Researcher: Which surface of the target does this antibody Fv cover?

Modeller: It spans a charged helix and neighbouring loops, including an aromatic patch, on an FCP1 homology domain-containing protein from Desulfomicrobium baculatum. All structures and binding effects here come from computation, with nothing measured.

Researcher: The target sequence is MIDRMDVIALDLEGTLISDAESQRPRPGLRKFLVACKKMAGRVVMFTAVKEDRFRAVARSLVNRRYVPPWFENMEYISWSGFKKDLRFIPRANPELAVLVDDYPDFVLSEQVHRWIKVESFQSPYSCYDTELSRVLKILEQMNE

The starting Fv is VH: EVKLVESEGGLVQPGSSMKFSCTASGFIFKDYDMAWVRQVPGKGLEWVANISGISGKPDYLDSLKSRFIISRDNAKNILYLQMSSLKSEDTATYYCARQFSTNGFAYWGQGTTLTVSS VL: DIVMTQSQKFMSTSVGDRVSVTCKASQNIVKFLAWYQQKPGQSPKALIYSANKRFSGVPDRFTGSGSGTDFTLTINNVQSEDLAYFCQQDNLQSSTFGGGTKLEIK

Here is the predicted structure of the unmutated complex.
């Protein structure tokens, strides 16, 4: 059975970029984000980075043309505590949301079937990193 | 270079009000959450409040939210703490702090001392 | 409320020693743990965030470890200015600090 998704929830640090301080884009970042936007009705930011810092980081990435212009204004998920519970996403069915995240300890055990694990983007940062391409293939298969 | 400089402290009587300011430089002030943390003599550190840079949304230690107001002026790069109905237990050194992108406080001011005594 | 417990309030040590300061959270805080150093008459100085990552400019003799509820700051080559250490949790809205551990240098 082909799983459908209404929401793609994206982590920031270790998934799309190195971290909020160094702001190194992961190889294939722009292409990945464009493809996600075409697949799902909502692409949302689900990160432990504070919203103010995310908006500043996103503005910098847009100005450097590493991400699409909409990235700066994308929906940011307000959450607290220590788990990225998909129920924090307002007006969404958790069974039609997908979390893309590199850190297993953020994932609720009952939501592991909605989690796409990403290998962490960390030093030494490889320009040959292909993880976003791999994740995109998984998302495309889920959307079939 | 990041700098955070608190206004001068003081000695006040119980029931009084006091307002601290913190002048920030060396970074884009509005891009960071800011916080007040206090250190009570003989006790450890206690988080007081923080305030979002863009939204201006404050969060407070529950026991203080009826008496303390955190605010900021992003045009002047100043963080404020308005304290009312002061009690002897509010006697502390108050620190201005800039939140890191995730957790923790990367930069701290020099601290300013409030003494509440009859 | 999340309580952060540093069970040892004082520890005796000597210059050059290796020392471990512990911190226990009342519930699973994953990796949202920071460590601070404070010298007398000075404001706190940030050492570690996310349990094991050093802030910029922090010497590598400071190492953070642990996750979940049990965390450790390891200090190698203790120096005469190493005085007090505090842990802190941050749940993205509020935070709490441990009571602190003071090193007494012989």
């Amino acid at each position: 059975m082909i799983d459908r998704m209404d929401v793609i929830a994206l982590d920031l640090e270790g998934t799309l970029i190195s971290d909020a301080e160094s702001q190194r884009p992961r190889p294939g970042l722009r292409k990945f984000l464009v493809a996600c936007k075409k697949m799902a009705g909502r692409v949302v930011m689900f990160t432990a980075v504070k919203e103010d810092r995310f908006r500043a980081v996103a503005r910098s990435l847009v100005n450097r043309r590493y991400v699409p212009p909409w990235f700066e204004n994308m929906e940011y998920i307000s959450w607290s505590g220590f788990k990225k519970d998909l129920r924090f996403i307002p007006r969404a069915n958790p069974e039609l949301a997908v979390l893309v995240d590199d850190y297993p300890d953020f994932v609720l055990s009952e939501q592991v079937h909605r989690w796409i694990k990403v290998e962490s983007f960390q030093s030494p940062y490889s320009c040959y990193d292909t993880e976003l391409s791999r994740v995109l293939k998984i998302l495309e298969q889920m959307n079939e | 270079e990041v700098k955070l400089v608190e206004s001068e402290g003081g000695l006040v009587q119980p029931g009084s009000s006091m307002k601290f300011s913190c002048t920030a430089s060396g970074f884009i002030f509005k891009d960071y959450d800011m916080a007040w943390v206090r250190q009570v003599p003989g006790k450890g550190l206690e988080w007081v409040a923080n305030i979002s840079g863009i939204s201006g949304k404050p969060d407070y230690l529950d026991s203080l939210k009826s008496r303390f107001i955190i605010s900021r002026d992003n045009a002047k790069n100043i963080l404020y703490l308005q304290m009312s109905s002061l009690k002897s237990e509010d006697t502390a050194t108050y620190y201005c702090a800039r939140q890191f992108s995730t957790n923790g406080f990367a930069y701290w001011g020099q601290g300013t001392t409030l003494t509440v005594s009859s | 409320d999340i309580v952060m417990t540093q069970s040892q309030k004082f520890m005796s040590t000597s210059v050059g020693d290796r020392v471990s300061v512990t911190c226990k959270a009342s519930q699973n805080i994953v990796k949202f743990l920071a460590w601070y150093q404070q010298k007398p008459g000075q404001s706190p100085k940030a050492l570690i965030y996310s349990a094991n990552k050093r802030f910029s400019g922090v010497p590598d003799r400071f190492t953070g470890s642990g996750s979940g509820t049990d965390f450790t700051l390891t200090i190698n080559n203790v120096q005469s200015e190493d005085l007090a250490y505090f842990c802190q949790q941050d749940n993205l809205q509020s935070s709490t600090f441990g009571g602190g551990t003071k090193l007494e240098i012989k």

Numbering is sequential along each chain. HC and LC mark the binder's heavy and light chains, and unmarked residues are the target's.

HC Y32 rests against R53, LC V30 touches F82, Y103, D105 and F106, and LC N91 contacts F82 and makes a backbone hydrogen bond with G81. Suppose HC Y32W, LC V30L and LC N91L were present. Would the Fv bind more poorly?

Modeller: Yes, far more poorly, in the prediction. The mutant has no reliable placement on the target, so its contacts are unknown. Larger side chains might crowd the interface.

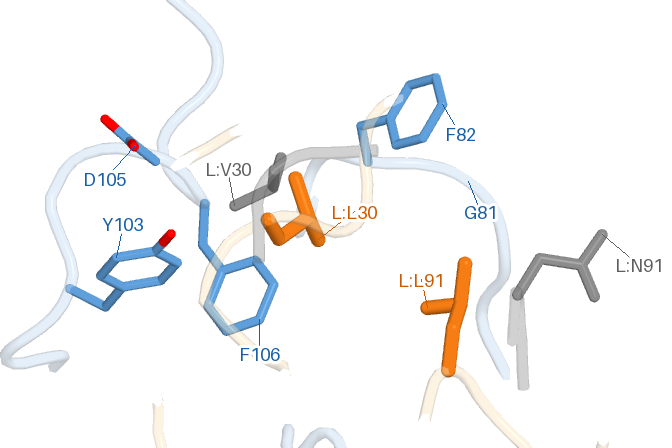
LC V30L and LC N91L near G81, F82, Y103 and F106, with old side chains gray, new ones orange and target residues blue. Here and below, any dashes link polar atoms that lie close in one sampled model; a bond that most other predictions lack is treated as absent in the text.

Researcher: LC Q93 lies against S80. Is binding enhanced by LC Q93P?

Modeller: No, predicted binding is greatly diminished, and the docking is uncertain. Proline restricts the backbone and may distort CDR-L3, the loop that meets W79 through F82.

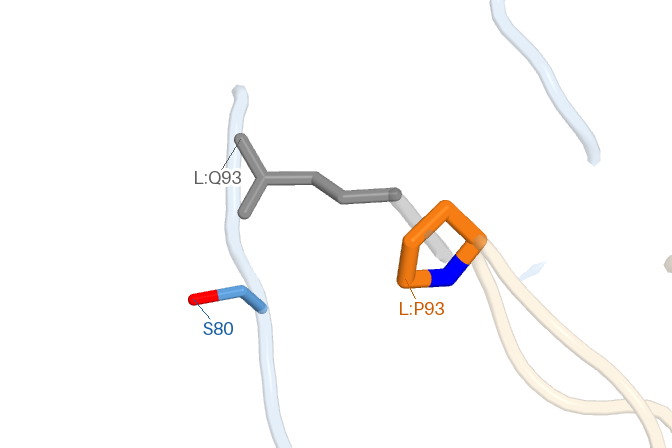
LC Q93P beside S80.

Researcher: HC S101 hydrogen-bonds to E21 and the K50 backbone and touches R53, while LC I29 and LC N91 meet F82. Following HC S101V, LC I29F and LC N91L, how does the mutant compare with the parent sequence, our best so far?

Modeller: It is predicted to bind much worse, with no dependable pose. Valine lacks a hydroxyl to offer E21, but the other changes could matter as much.

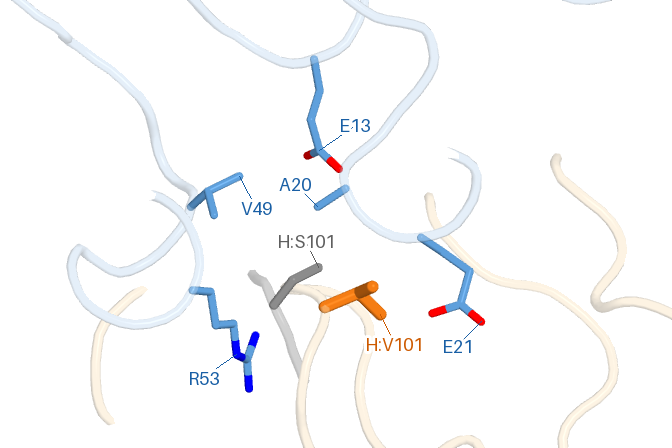
HC S101V among E13, A20, E21, V49 and R53.

Researcher: HC K30 sits near the like-charged R59, HC S55 grazes D52, and LC F32 contacts A48, F82 and F106. Would HC K30L, HC S55T and LC F32L make a poorer binder?

Modeller: No, a better one is predicted, and this becomes the parent sequence. HC L30 grazes D52, HC T55 grazes E51, and LC L32 retains F82 and F106. HC D33 gains a backbone hydrogen bond to D52. Removing repulsion from R59 plausibly helps, though no change is isolated.

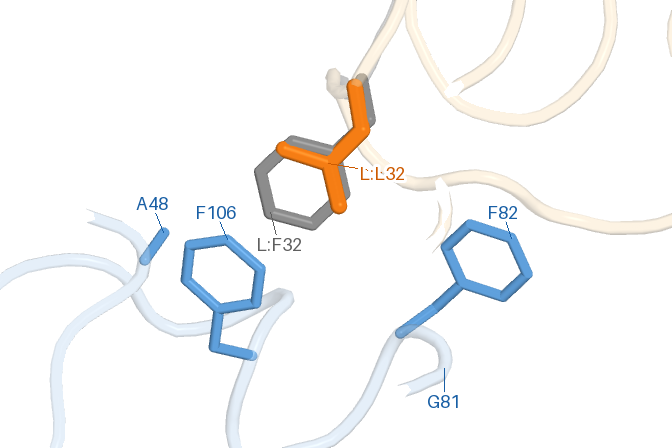
LC F32L near A48, G81, F82 and F106.

Researcher: HC D31 touches A56 and forms a salt bridge with R59, HC F100 rests on E21, and LC N28 skims F82. Do HC D31A, HC F100H and LC N28T enhance binding?

Modeller: No, expected binding falls sharply, and the pose is unresolved. Alanine cannot pair with R59, which is one possible cause.

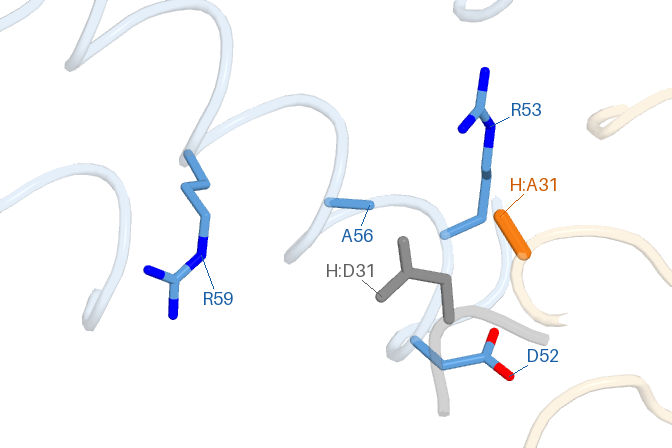
HC D31A facing D52, R53, A56 and R59.

Researcher: The HC G53 backbone hydrogen-bonds to D52, HC F100 meets E21, and HC S101 engages K50 and R53. After HC G53D, HC F100P and HC S101G, how does binding compare?

Modeller: It is modelled as far worse than the parent sequence, without a trustworthy pose. An added acid might repel D52, and adjacent proline and glycine could reshape CDR-H3.

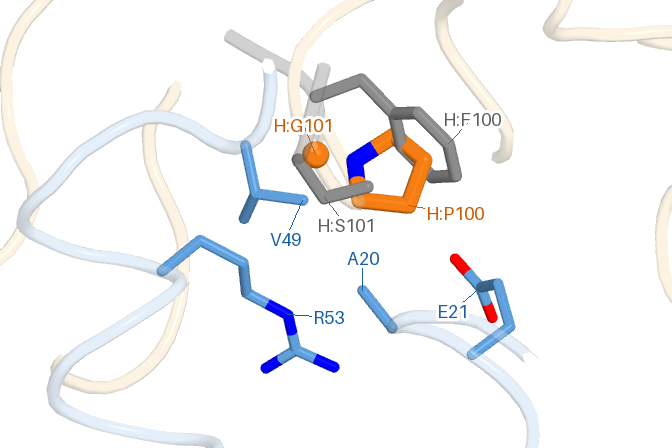
HC S101G and HC F100P near A20, E21, V49 and R53.

Researcher: Suppose HC G53S, HC F100Y and LC I29V were present, at the contacts with D52, E21 and F82 respectively. Would binding be poorer?

Modeller: Yes, much poorer by prediction, and no placement is convincing. These changes are chemically modest, and the contacts leave the loss unexplained.

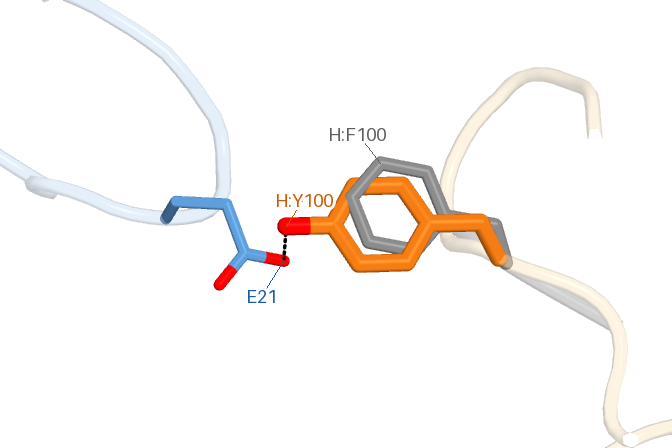
HC F100Y beside E21.

Researcher: HC I54 touches D52 and R55, with a backbone hydrogen bond to D52. HC Q99 lies against K50, and LC Q93 now hydrogen-bonds to S80. Is binding enhanced by HC I54V, HC Q99E and LC Q93K?

Modeller: Yes, predicted binding is enhanced, and all three enter the parent sequence. HC V54 keeps its hold on D52 but leaves R55, LC K93 only brushes S80, and HC E99 forms a salt bridge with K50. That charge pairing is a likely, though unproven, source of the gain.

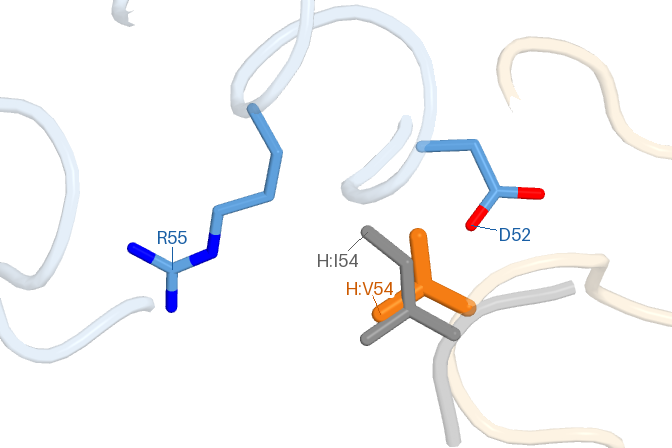
HC I54V near D52 and R55.

Researcher: HC V54 holds D52, LC V30 contacts F82, Y103, D105 and F106, and LC L92 meets A48 and W79. Following HC V54R, LC V30G and LC L92P, how does the mutant compare?

Modeller: Its computed binding is far worse. HC R54 adds a salt bridge with D52 and reaches R55, but LC G30 and LC P92 merely skim Y103 and W79 respectively. The backbone bonds from HC D33 to D52 and LC N91 to G81 disappear. These losses apparently outweigh the new charge pair.

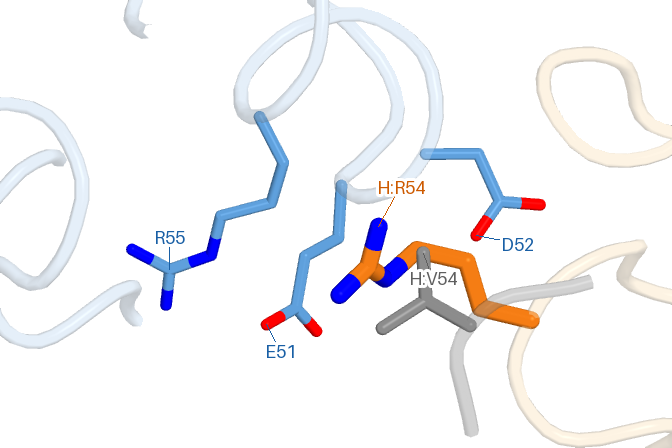
HC V54R near E51, D52 and R55.

Researcher: HC D33 makes a backbone hydrogen bond to D52, but their negative charges sit close together. Would HC D33E make a poorer binder?

Modeller: No, the prediction is a better one, and it joins the parent sequence. The backbone bond stays and the close approach of like charges goes. The longer side chain probably lets the carboxylate turn away from D52.

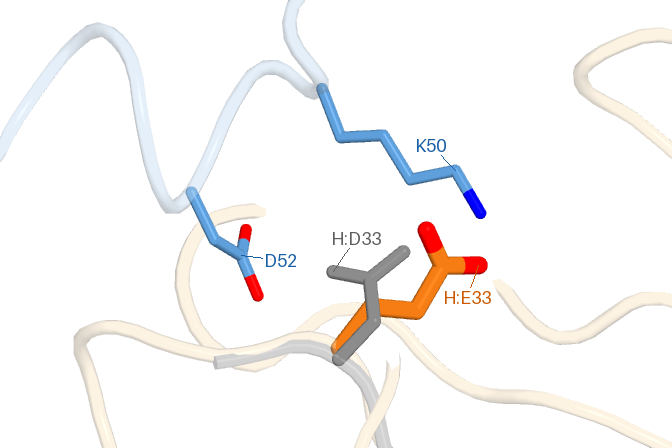
HC D33E near K50 and D52.

Researcher: HC G53 bonds to D52, HC T102 rests against V49, and LC N28 grazes F82. Do HC G53L, HC T102H and LC N28S enhance binding?

Modeller: No, modelled binding is greatly diminished. HC L53 keeps its backbone bond and LC S28 still grazes F82, but HC H102 trades V49 for a hydrogen bond to E13. HC E33 loses its bond to D52, perhaps because the added bulk shifts the loops.

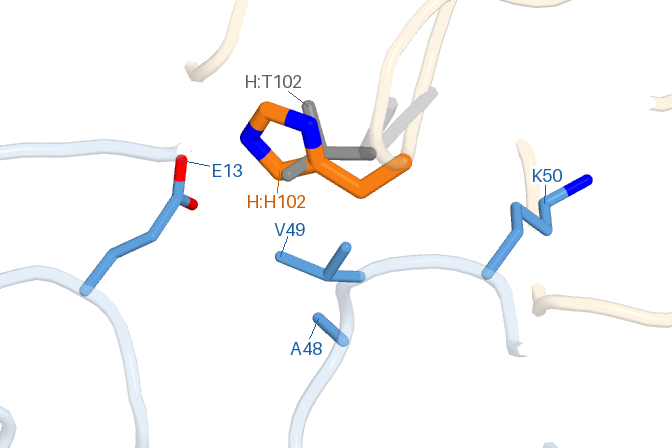
HC T102H among E13, A48, V49 and K50.

Researcher: HC L30 skims D52, HC Y32 touches and hydrogen-bonds to R53, and HC T102 meets V49. With HC L30N, HC Y32H and HC T102N, how does binding compare?

Modeller: It is predicted to be worse than the parent sequence. HC N30 still skims D52, HC H32 touches R53 without the hydrogen bond, and HC N102 leaves V49 to bond with E13. K50 gains a salt bridge with HC E33 and contact with LC L92, which seemingly fail to compensate.

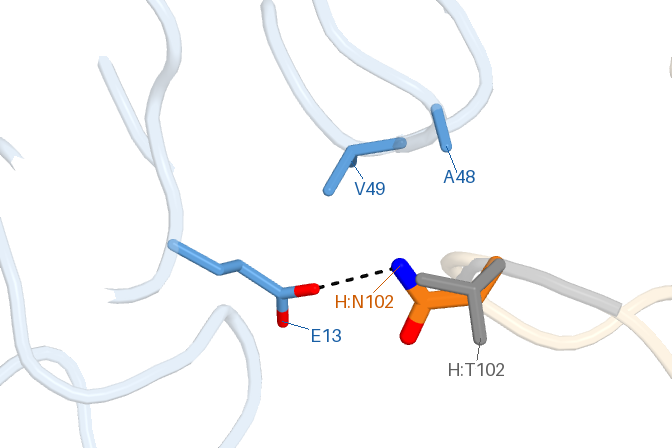
HC T102N near E13, A48 and V49.

Researcher: LC D90 forms a salt bridge with K50. Suppose LC D90Y were present. Would the Fv bind more poorly?

Modeller: Yes, poorer binding is expected. LC Y90 only brushes F82, and LC N91 loses its backbone bond to G81. K50 finds new partners in HC E33, HC N103 and the LC L92 backbone, but the aspartate appears to suit it better.

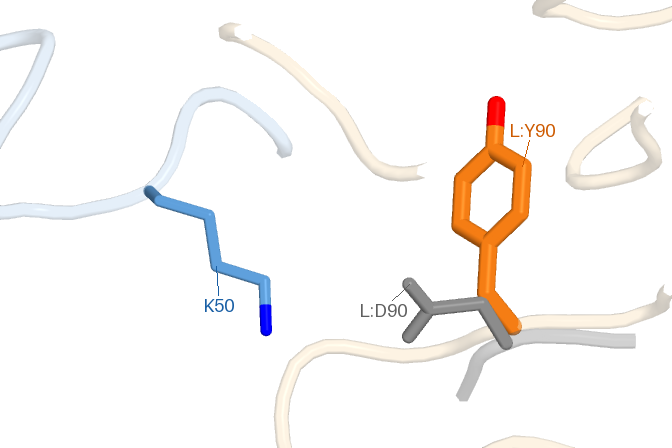
LC D90Y beside K50.

Researcher: HC Y32, HC F100 and HC T102 contact R53, E21 and V49 respectively. Is binding enhanced by HC Y32K, HC F100V and HC T102S?

Modeller: No, it drops steeply in the prediction. HC K32 just grazes D52, HC S102 skims E13 and V49, and HC V100 makes a backbone bond to R53. HC E33 pairs with K50 and LC Y49 reaches E21, but HC S101 loses K50 and R53, and HC D31 leaves A56. Replacing both aromatic rings may unsettle the heavy-chain loops.

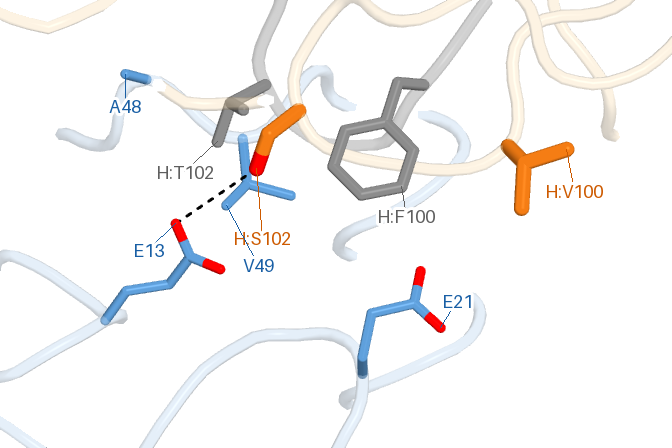
HC T102S and HC F100V near E13, E21, A48 and V49.

Researcher: HC D31 engages A56 and R59, LC K31 touches Y103, and LC N91 holds G81 and F82. Following HC D31T, LC K31R and LC N91Y, how does the mutant compare?

Modeller: It is computed to bind much worse. HC T31 keeps A56 and hydrogen-bonds to R53, LC R31 retains Y103, and LC Y91 bonds to W79 while touching G81 and F82. However, the R59 salt bridge, the G81 backbone bond and the HC S101 bond to E21 all vanish, which probably costs more.

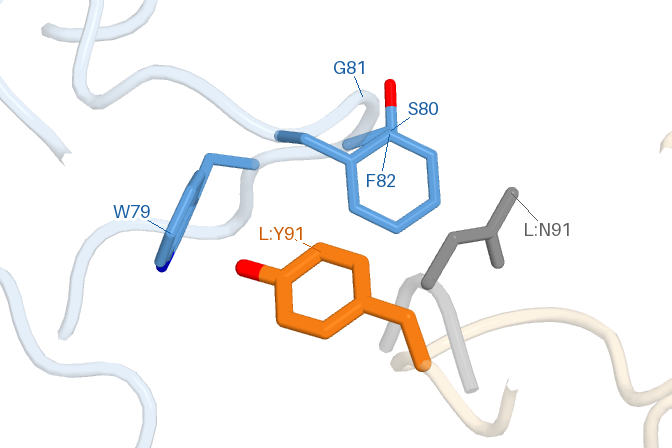
LC N91Y among W79, S80, G81 and F82.

Researcher: Which design is best overall?

Modeller: It carries HC K30L, D33E, I54V, S55T and Q99E with LC F32L and Q93K. It is predicted to bind far better than the start, with a confidently modelled interface.

Its sequence is VH: EVKLVESEGGLVQPGSSMKFSCTASGFIFLDYEMAWVRQVPGKGLEWVANISGVTGKPDYLDSLKSRFIISRDNAKNILYLQMSSLKSEDTATYYCAREFSTNGFAYWGQGTTLTVSS VL: DIVMTQSQKFMSTSVGDRVSVTCKASQNIVKLLAWYQQKPGQSPKALIYSANKRFSGVPDRFTGSGSGTDFTLTINNVQSEDLAYFCQQDNLKSSTFGGGTKLEIK

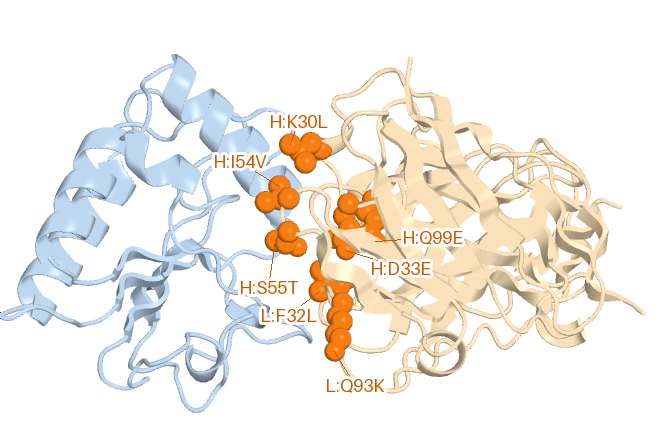
The final complex, target pale blue and binder pale orange, with side chains that differ from the start as orange spheres.

Researcher: What does this target want from a binder?

Modeller: The predictions favor acids at LC D90 and HC E99 for K50, and at HC D31 for R59. D52 takes backbone bonds from HC E33, G53 and V54, with glutamate preferred over aspartate at HC 33. HC Y32 and the small, polar HC S101 hold R53, while HC F100 and T102 cover E21 and V49. The aromatic patch of W79, F82, Y103 and F106 suits aliphatic side chains at LC I29, V30, L32 and L92, with LC N91 bonding to G81.

They argue against proline at LC 93, tyrosine at LC 90 and, apparently, like charges near D52 or R59. Replacing HC G53, F100, T102 or LC N91 always accompanies a predicted loss, though only in combined mutants. New polar contacts repeatedly fail to make up for established ones.